Q: The target is a putative esterase from Eubacteriales, possibly a single domain of it: MIHETTLRARYGETDQMGIIYHPNYYVYFEIGRTEFLREMGGMSYKDMEDAGIMLPIVETHCRYRIPARYDDCLIVKTGIKDMTVARISFSYQLVRAEDGEILAEGETVSAFTNKEGRPVNLKKFNPEIYDKLFSFKTKAV

The starting minibinder is: RPPRPLKAVLEAESGEIVRIEMDNIELWSKEHLENNLAYVRRRGLEDPVFQALAEFFEEAIEELS

Computed backbone of the complex, before any changes:
């Protein structure tokens, strides 16, 4: 399952040369991940937290290809790359909508924890949420 | 001249492991890295990812020194 989120790069997100500051790519990935969960899972981060499940980031990856610039219309393509009982990985592709160019590719890995920050086995802790997220995992072709 | 794009991996010291990998860093001058570090600091965020990005930029700037 791949979700597409559309956003526009804003002036405050660019340096004096008109290039998007690097930290904003991770904000774009977060937006895409959040919308993936809301649209595909019917659950926000708030809903996950209300169920006692936290999703701290433990790894981030970004591969740049072409700099994003002020006023670009961006599509964040987001999917679940992999999932275990302890962790979930999302994959991202940042695309410029006007010409279809791939500007960046990324991945995040989150751990499943309780509200105290202690690791949980999600399949044991909340099997309904686990099974739902697992059903959206991107399959190799 | 920088001889190659680098893949840099940083694991944060905060007791959380945040691994950052970047390709194509040769397109970034020391000035661009300094601007990105300043941006992260201006955001003043308690976000562990932004804290790890600040460490990443600090180390990358040091390597170019």

A: All structures and binding outcomes here come from computational prediction, not from measurement.

Q: The first variant swaps binder Leu10 to His and Trp28 to Tyr. Leu10, on the first strand, has no steady target contact, while Trp28, in a loop, rests against target His22 and Tyr64. What happens?

A: The modelled interface improves greatly, and this variant becomes the template, the design on which further swaps are made. His10 stays away from the target, and Tyr28 lies against target His22 and Pro67. The binder also shifts, its second strand sliding so that Ile17 replaces Arg19 as the backbone partner of target Val58. The new alignment may explain the gain, but neither swap can be credited alone.

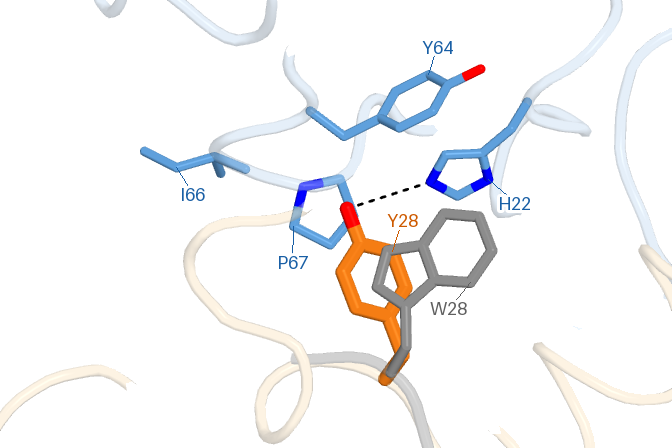
Trp28 to Tyr near target His22, Tyr64 and Pro67, with the old binder laid onto the new pose, the old side chain gray, the new one orange and target residues blue. These views use one predicted model apiece and draw its polar contacts as dashes; the text follows the consensus of the predictions, so the two can differ.

Q: Binder Asn36, in the first helix, touches target Tyr21 and hydrogen bonds to the backbone of target His22. What about Asn36 to Met?

A: Predicted binding is far weaker, and the template stays. No reliable pose emerges. Methionine cannot reproduce the amide's hydrogen bond, which probably helps anchor this helix.

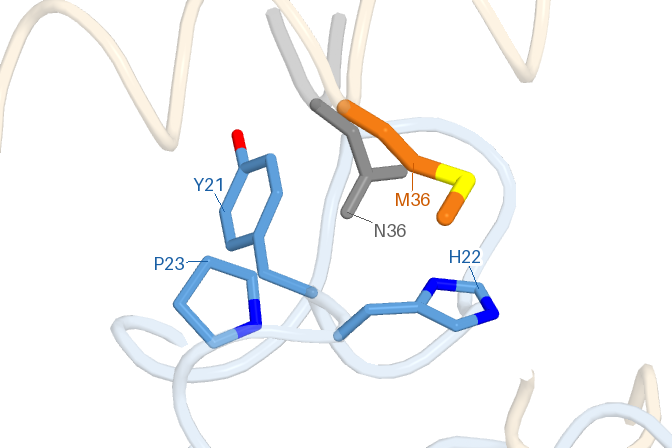
Asn36 to Met, laid onto the template's pose, beside target Tyr21, His22 and Pro23.

Q: And binder Glu21 to Ala with Leu33 to Phe? Glu21, on the second strand, hydrogen bonds to target His61, touches Arg63 and pairs its backbone with Cys62 and Tyr64. Leu33, in the first helix, has no steady target contact.

A: This is a better predicted binder and becomes the template. Ala21 keeps the backbone pairing and the Arg63 contact, and Phe33 grazes target His22. Binder Arg19 gains a backbone hydrogen bond to target His61. A small side chain at 21 may let the strands settle together, though Phe33 could also contribute.

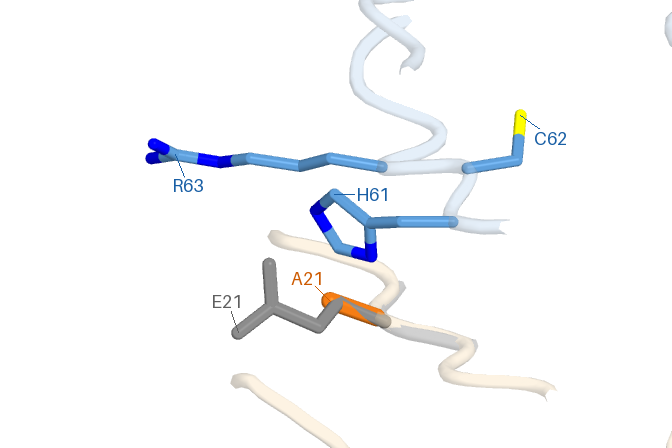
Glu21 to Ala beside target His61, Cys62 and Arg63.

Q: Binder Glu16, on the second strand, touches target Val58, and Phe50, in the second helix, touches target Pro23. How do Glu16 to Met and Phe50 to Tyr fare?

A: The modelled interaction gets stronger, and both swaps enter the template. Met16 spreads across target Ile57, Val58 and Thr60, while Tyr50 keeps the Pro23 contact. Binder Val18 and Tyr28 gain contacts with target Thr60 and Ile19 respectively, though binder Glu31 loses a hydrogen bond to target Gln16. Methionine plausibly suits this largely nonpolar patch better than a charge does, but its share is not isolated.

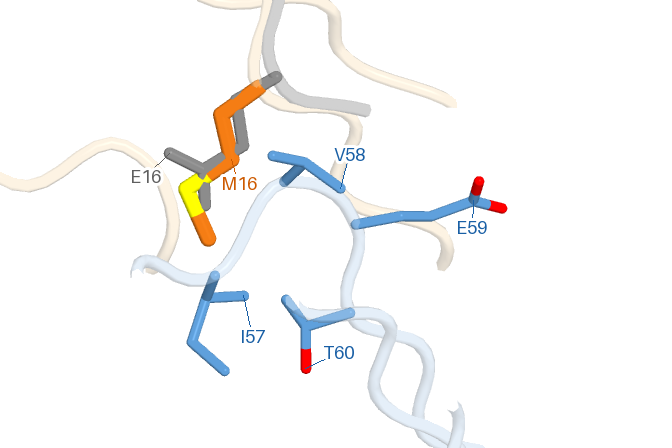
Glu16 to Met beside target Ile57, Val58, Glu59 and Thr60.

Q: What comes of binder Tyr28 to Val with Phe33 to Asn? Tyr28 now lies against target Ile19, His22 and Pro67, and Phe33 only brushes His22.

A: The pair is predicted to be strongly deleterious, so neither is kept. The binder has no dependable placement. Valine is probably too short to span the surface that tyrosine covers, and a polar residue at 33 may also unsettle the binder's fold.

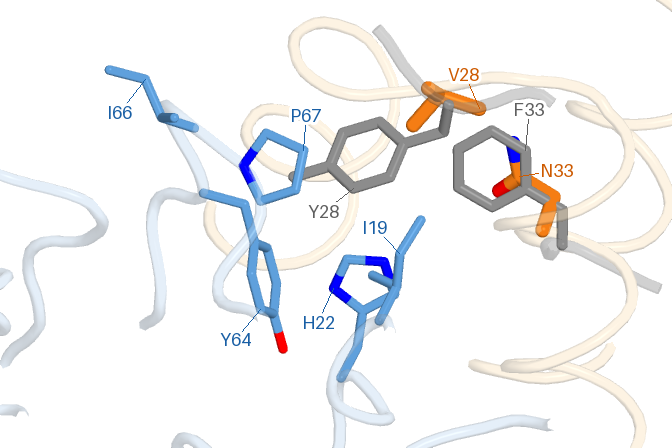
Tyr28 to Val and Phe33 to Asn, laid onto the template's pose, near target Ile19, His22 and Pro67.

Q: In the binder's second helix, Tyr50 touches target Pro23, and Leu53 touches His22 and Pro23. What of Tyr50 to Lys with Leu53 to Thr?

A: The modelled interface deteriorates sharply, leaving the template unchanged. The prediction settles on no convincing pose. Both swaps put polar groups where nonpolar surfaces meet the proline ring, a likely cost, although their effects cannot be separated.

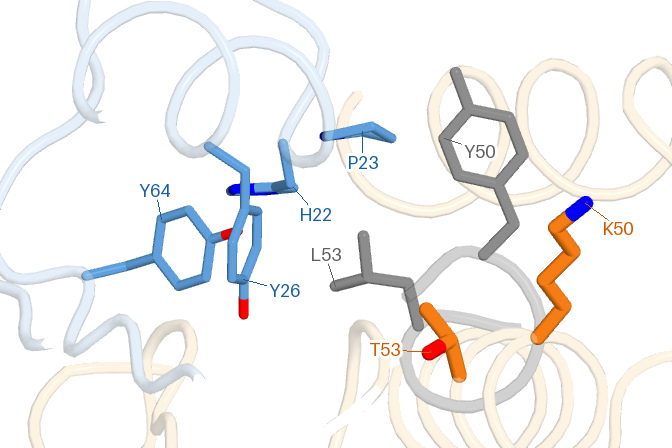
Tyr50 to Lys and Leu53 to Thr, laid onto the template's pose, near target His22, Pro23 and Tyr26.

Q: Binder Ala8, on the first strand, makes no steady contact with the target. What does Ala8 to Leu do?

A: Predicted binding is stronger, and Leu8 joins the template. It makes no steady contact either, and two contacts disappear elsewhere, binder Asn24 with the target Arg65 backbone and binder Asn35 with target Asp15. The contacts do not explain the gain; better packing within the binder is one possibility.

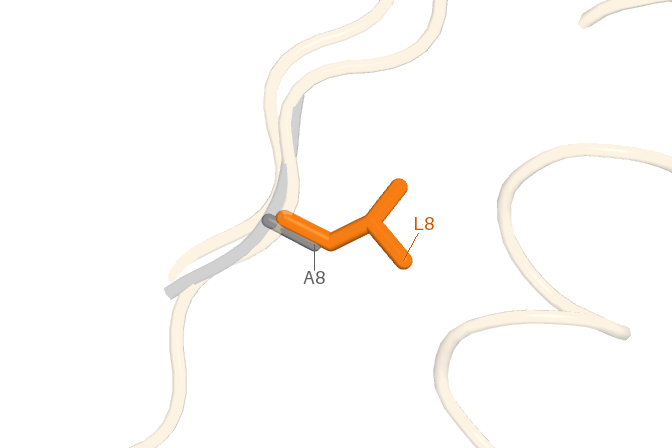
Ala8 to Leu, with no target residue close enough to be drawn.

Q: Consider binder Ala21 to Glu with Val49 to Ile. Ala21 pairs with target Cys62 and Tyr64 and touches Arg63, while Val49, in the second helix, touches target Tyr26.

A: That is a much poorer predicted binder, and it is set aside. Glu21 keeps alanine's contacts, and Ile49 adds target Thr60. However, binder Arg19 loses its backbone hydrogen bond to target His61, binder Asp23 its salt bridge to target Arg65, and binder Leu27 its contact with target Pro67. Either larger side chain might nudge the partners out of alignment.

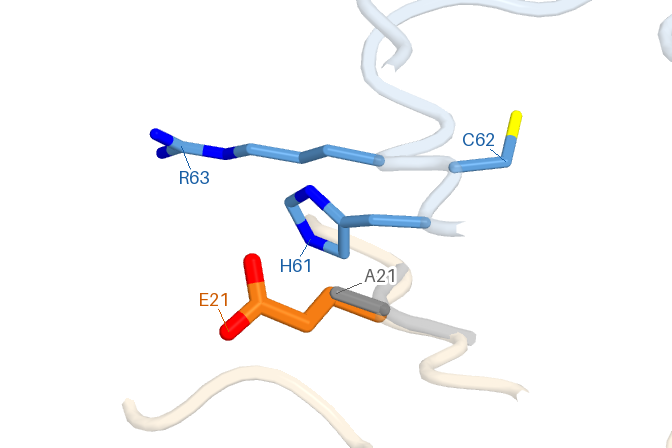
Ala21 to Glu beside target His61, Cys62 and Arg63.

Q: How about binder Met16 to Phe with Leu53 to Trp? Met16 covers target Ile57, Val58 and Thr60, and in this template Leu53 meets target His22, Pro23 and Tyr26.

A: The modelled interaction gets much weaker, so the template holds. No trustworthy pose is found. Both sites remain hydrophobic, which suggests that one or both rigid rings are too bulky for the space.

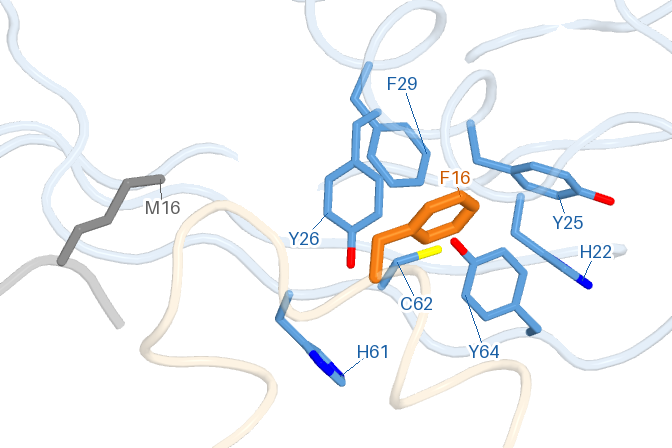
Met16 to Phe, laid onto the template's pose, with target residues including His22, Tyr26, His61 and Tyr64.

Q: Binder Arg19 forms a salt bridge with target Glu59, pairs its backbone with Thr60 and Cys62, and both touches and hydrogen bonds to His61. What follows from Arg19 to Leu?

A: The swap is predicted to be highly deleterious and is dropped. Leu19 retains the pairing and still touches His61, but the salt bridge and the His61 hydrogen bond vanish. Binder Tyr39 also loses its hydrogen bond to target Asn24, and a few new contacts elsewhere do not compensate. The positive charge beside Glu59 therefore seems to matter.

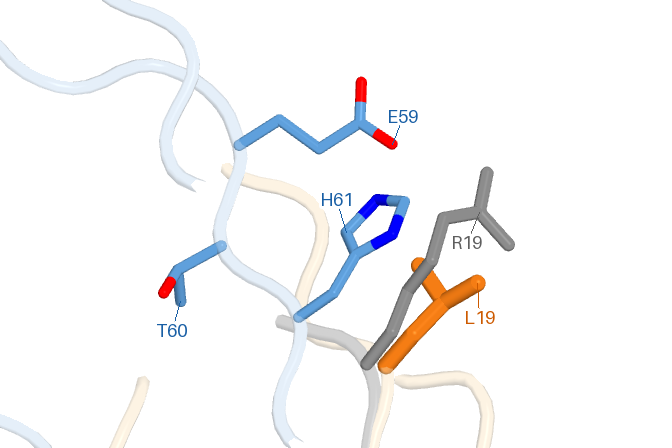
Arg19 to Leu beside target Glu59, Thr60 and His61.

Q: Its neighbour, binder Ile20, sits against target Tyr64. And Ile20 to Met?

A: Predicted binding is much weaker, and the template keeps Ile20. Met20 only skims target Tyr26, His61, Cys62 and Tyr64. Binder Asn24 and Asn35 regain contacts, but Arg19 loses its hydrogen bond to target His61, and Tyr28 leaves target Ile19. Isoleucine's branched shape favors strands and probably fits more firmly than flexible methionine.

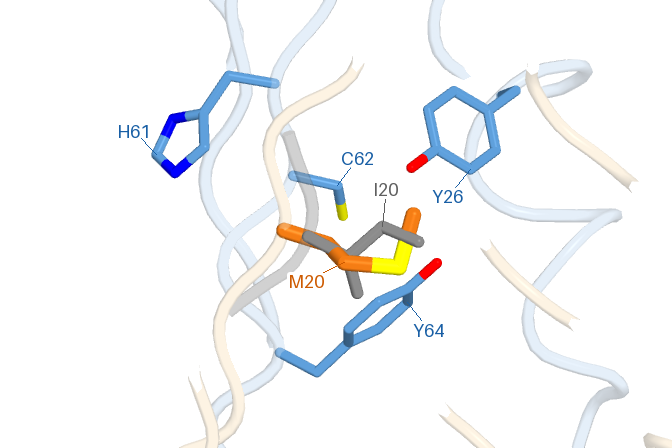
Ile20 to Met among target Tyr26, His61, Cys62 and Tyr64.

Q: Suppose binder Ala21 to Glu comes with Tyr28 to Trp. Ala21 lies along target Cys62, Arg63 and Tyr64, and Tyr28 against target Ile19, His22 and Pro67.

A: The modelled interface deteriorates badly, and both swaps are discarded. The complex has no reliable arrangement. Both residues come from the starting design and may not suit the shifted pose. Each variant restoring Glu21 fares poorly, but always with a second swap, so the blame remains uncertain.

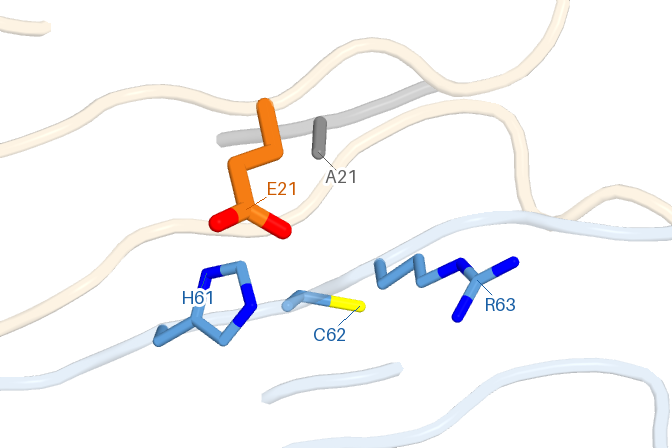
Ala21 to Glu, laid onto the template's pose, beside target His61, Cys62 and Arg63.

Q: Binder Glu31, in the first helix, touches target Met17 and, in this template, hydrogen bonds to target Gln16. What is the effect of Glu31 to Met?

A: It is predicted to be about neutral, and the template keeps Glu31. Met31 holds the Met17 contact and gives up the hydrogen bond, while binder Asn35 forms one with Gln16. That exchange may be why little changes.

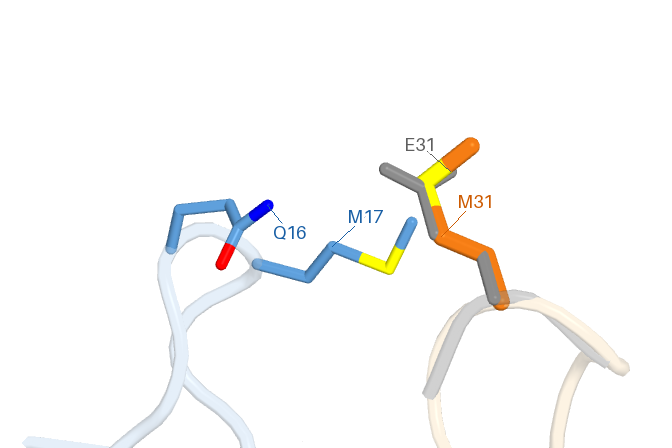
Glu31 to Met beside target Gln16 and Met17.

Q: What about binder Tyr28 to Arg with Val49 to Ala? Tyr28 covers target Ile19, His22 and Pro67, and Val49 touches target Tyr26.

A: This variant is a far poorer predicted binder and is not carried forward. Neither new residue contacts the target steadily, and the pose shifts. Binder Met16 and Val18 leave target Thr60, and Arg19 loses its hydrogen bond to target His61. Removing two largely nonpolar supports probably lets the binder slip.

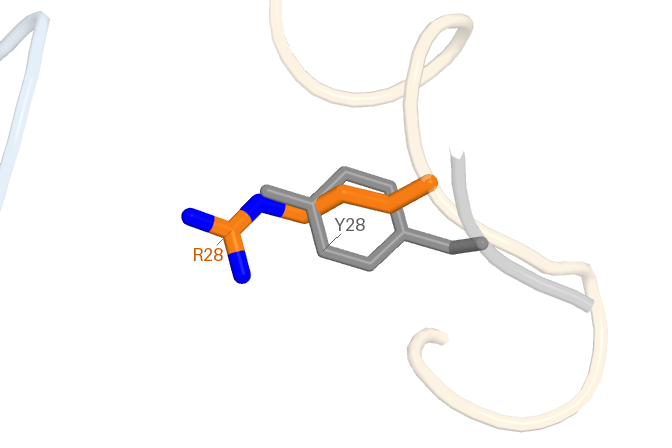
Tyr28 to Arg, with the old binder laid onto the new pose and no target residue close enough to be drawn.

Q: Binder Tyr39, in the first helix, lies on target Tyr21 and Pro23 and hydrogen bonds to Asn24. Leu53 meets target His22, Pro23 and Tyr26. How do Tyr39 to Leu and Leu53 to Val turn out?

A: The modelled interaction gets far weaker, so the template stands. Leu39 keeps only target Tyr21, adding a backbone hydrogen bond there, and Val53 keeps only Pro23. Binder Asn36 and Val40 gain contacts, but Tyr28 and His32 lose interactions with target His22, and Leu27 leaves target Pro67. The shorter side chains seem unable to enclose the target's helix around Pro23.

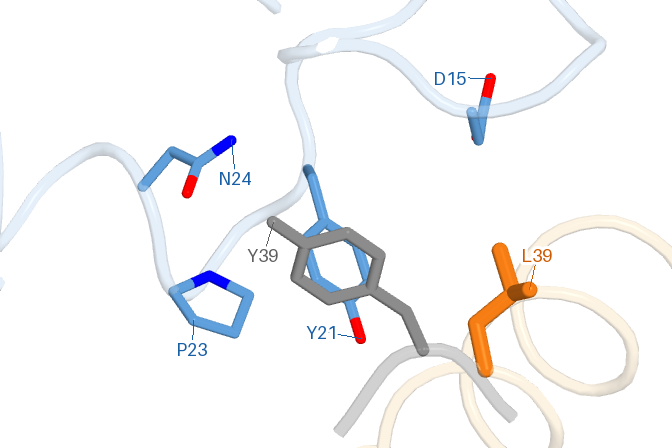
Tyr39 to Leu near target Asp15, Tyr21, Pro23 and Asn24.

Q: And binder Met16 to Thr, where methionine covers target Ile57, Val58 and Thr60?

A: Predicted binding is weaker, and Met16 stays in the template. Thr16 makes only glancing contact with Ile57 and Val58. This lone swap supports the idea that the patch needs a long, nonpolar side chain.

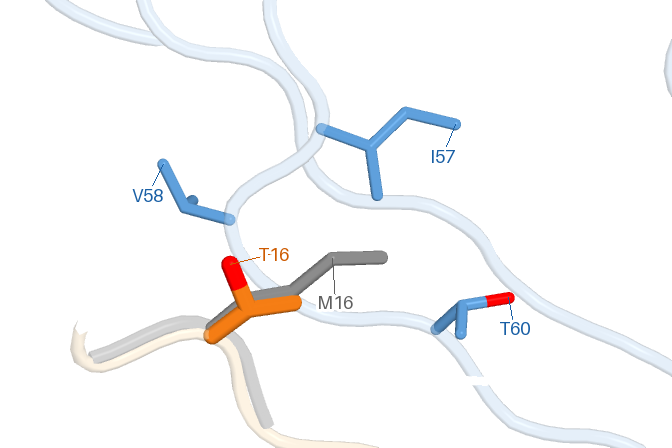
Met16 to Thr beside target Ile57, Val58 and Thr60.

Q: What happens with binder Arg19 to Glu and Leu53 to Asn? Arg19 bridges to target Glu59 and lies along Thr60, His61 and Cys62, while Leu53 meets target His22, Pro23 and Tyr26.

A: Together they are predicted to be severely deleterious, and the template is retained. No credible pose results. Glu19 would probably repel target Glu59, and Asn53 would put a polar amide in a largely nonpolar site. Either could be responsible.

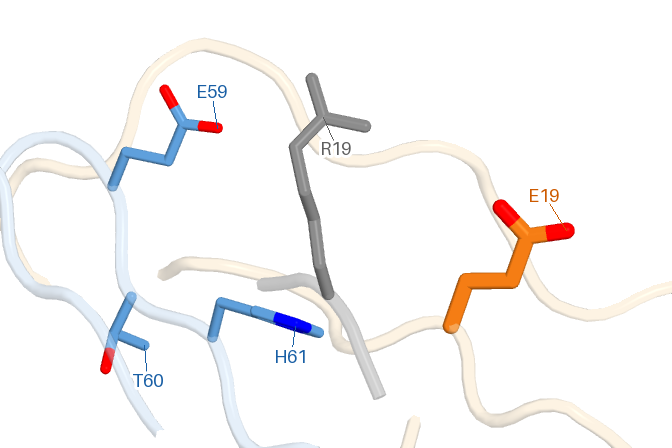
Arg19 to Glu, laid onto the template's pose, beside target Glu59, Thr60 and His61.

Q: Which design comes out best overall?

A: The template formed when Leu8 is added, which also carries His10, Met16, Ala21, Tyr28, Phe33 and Tyr50. It is a far better predicted binder than the start, with a confidently modelled interface. Its sequence is: RPPRPLKLVHEAESGMIVRIAMDNIELYSKEHFENNLAYVRRRGLEDPVYQALAEFFEEAIEELS

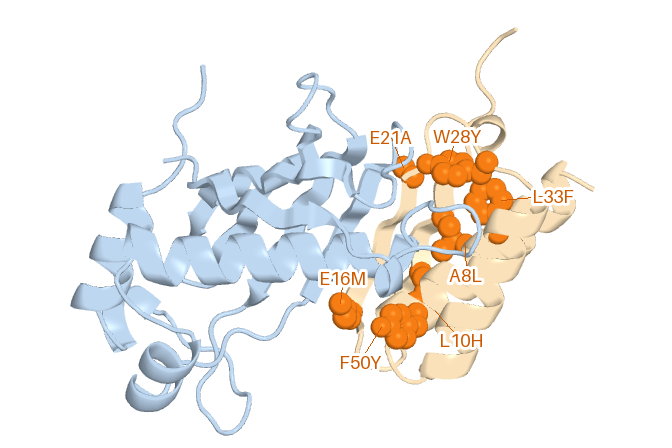
The whole final complex, with the target pale blue, the binder pale orange and the side chains that differ from the start as orange spheres.

Q: What does this target want from a binder?

A: The predictions favor a strand that pairs, through the backbone of binder residues 17 to 23, with target Val58 to Tyr64. Along it, they favor long, flexible Met16 over the nonpolar patch, positive Arg19 beside target Glu59, and branched Ile20 against target Tyr64. Small Ala21 also looks preferable, though less certainly, and binder Asp23 supplies a negative charge for target Arg63 and Arg65.

They also favor a close fit around target Tyr21 to Tyr26. Binder Asn36 provides a hydrogen bond to the target backbone, and Tyr39 combines ring packing with a bond to target Asn24. Binder Tyr28 spans target Ile19, His22 and Pro67, while Val49, Tyr50 and Leu53 offer nonpolar surface. Apart from Asn36, support for these comes from paired swaps. Binder position 31 tolerates methionine, and Leu8 helps the prediction from outside the interface.

The predictions argue against removing the charge at binder position 19, putting methionine at 20 or 36, or shortening 16 to threonine. More tentatively, they discourage glutamate at 21, replacing Tyr28 or Tyr39, bulky rings at 16 and 53, and smaller or polar residues in place of Leu53.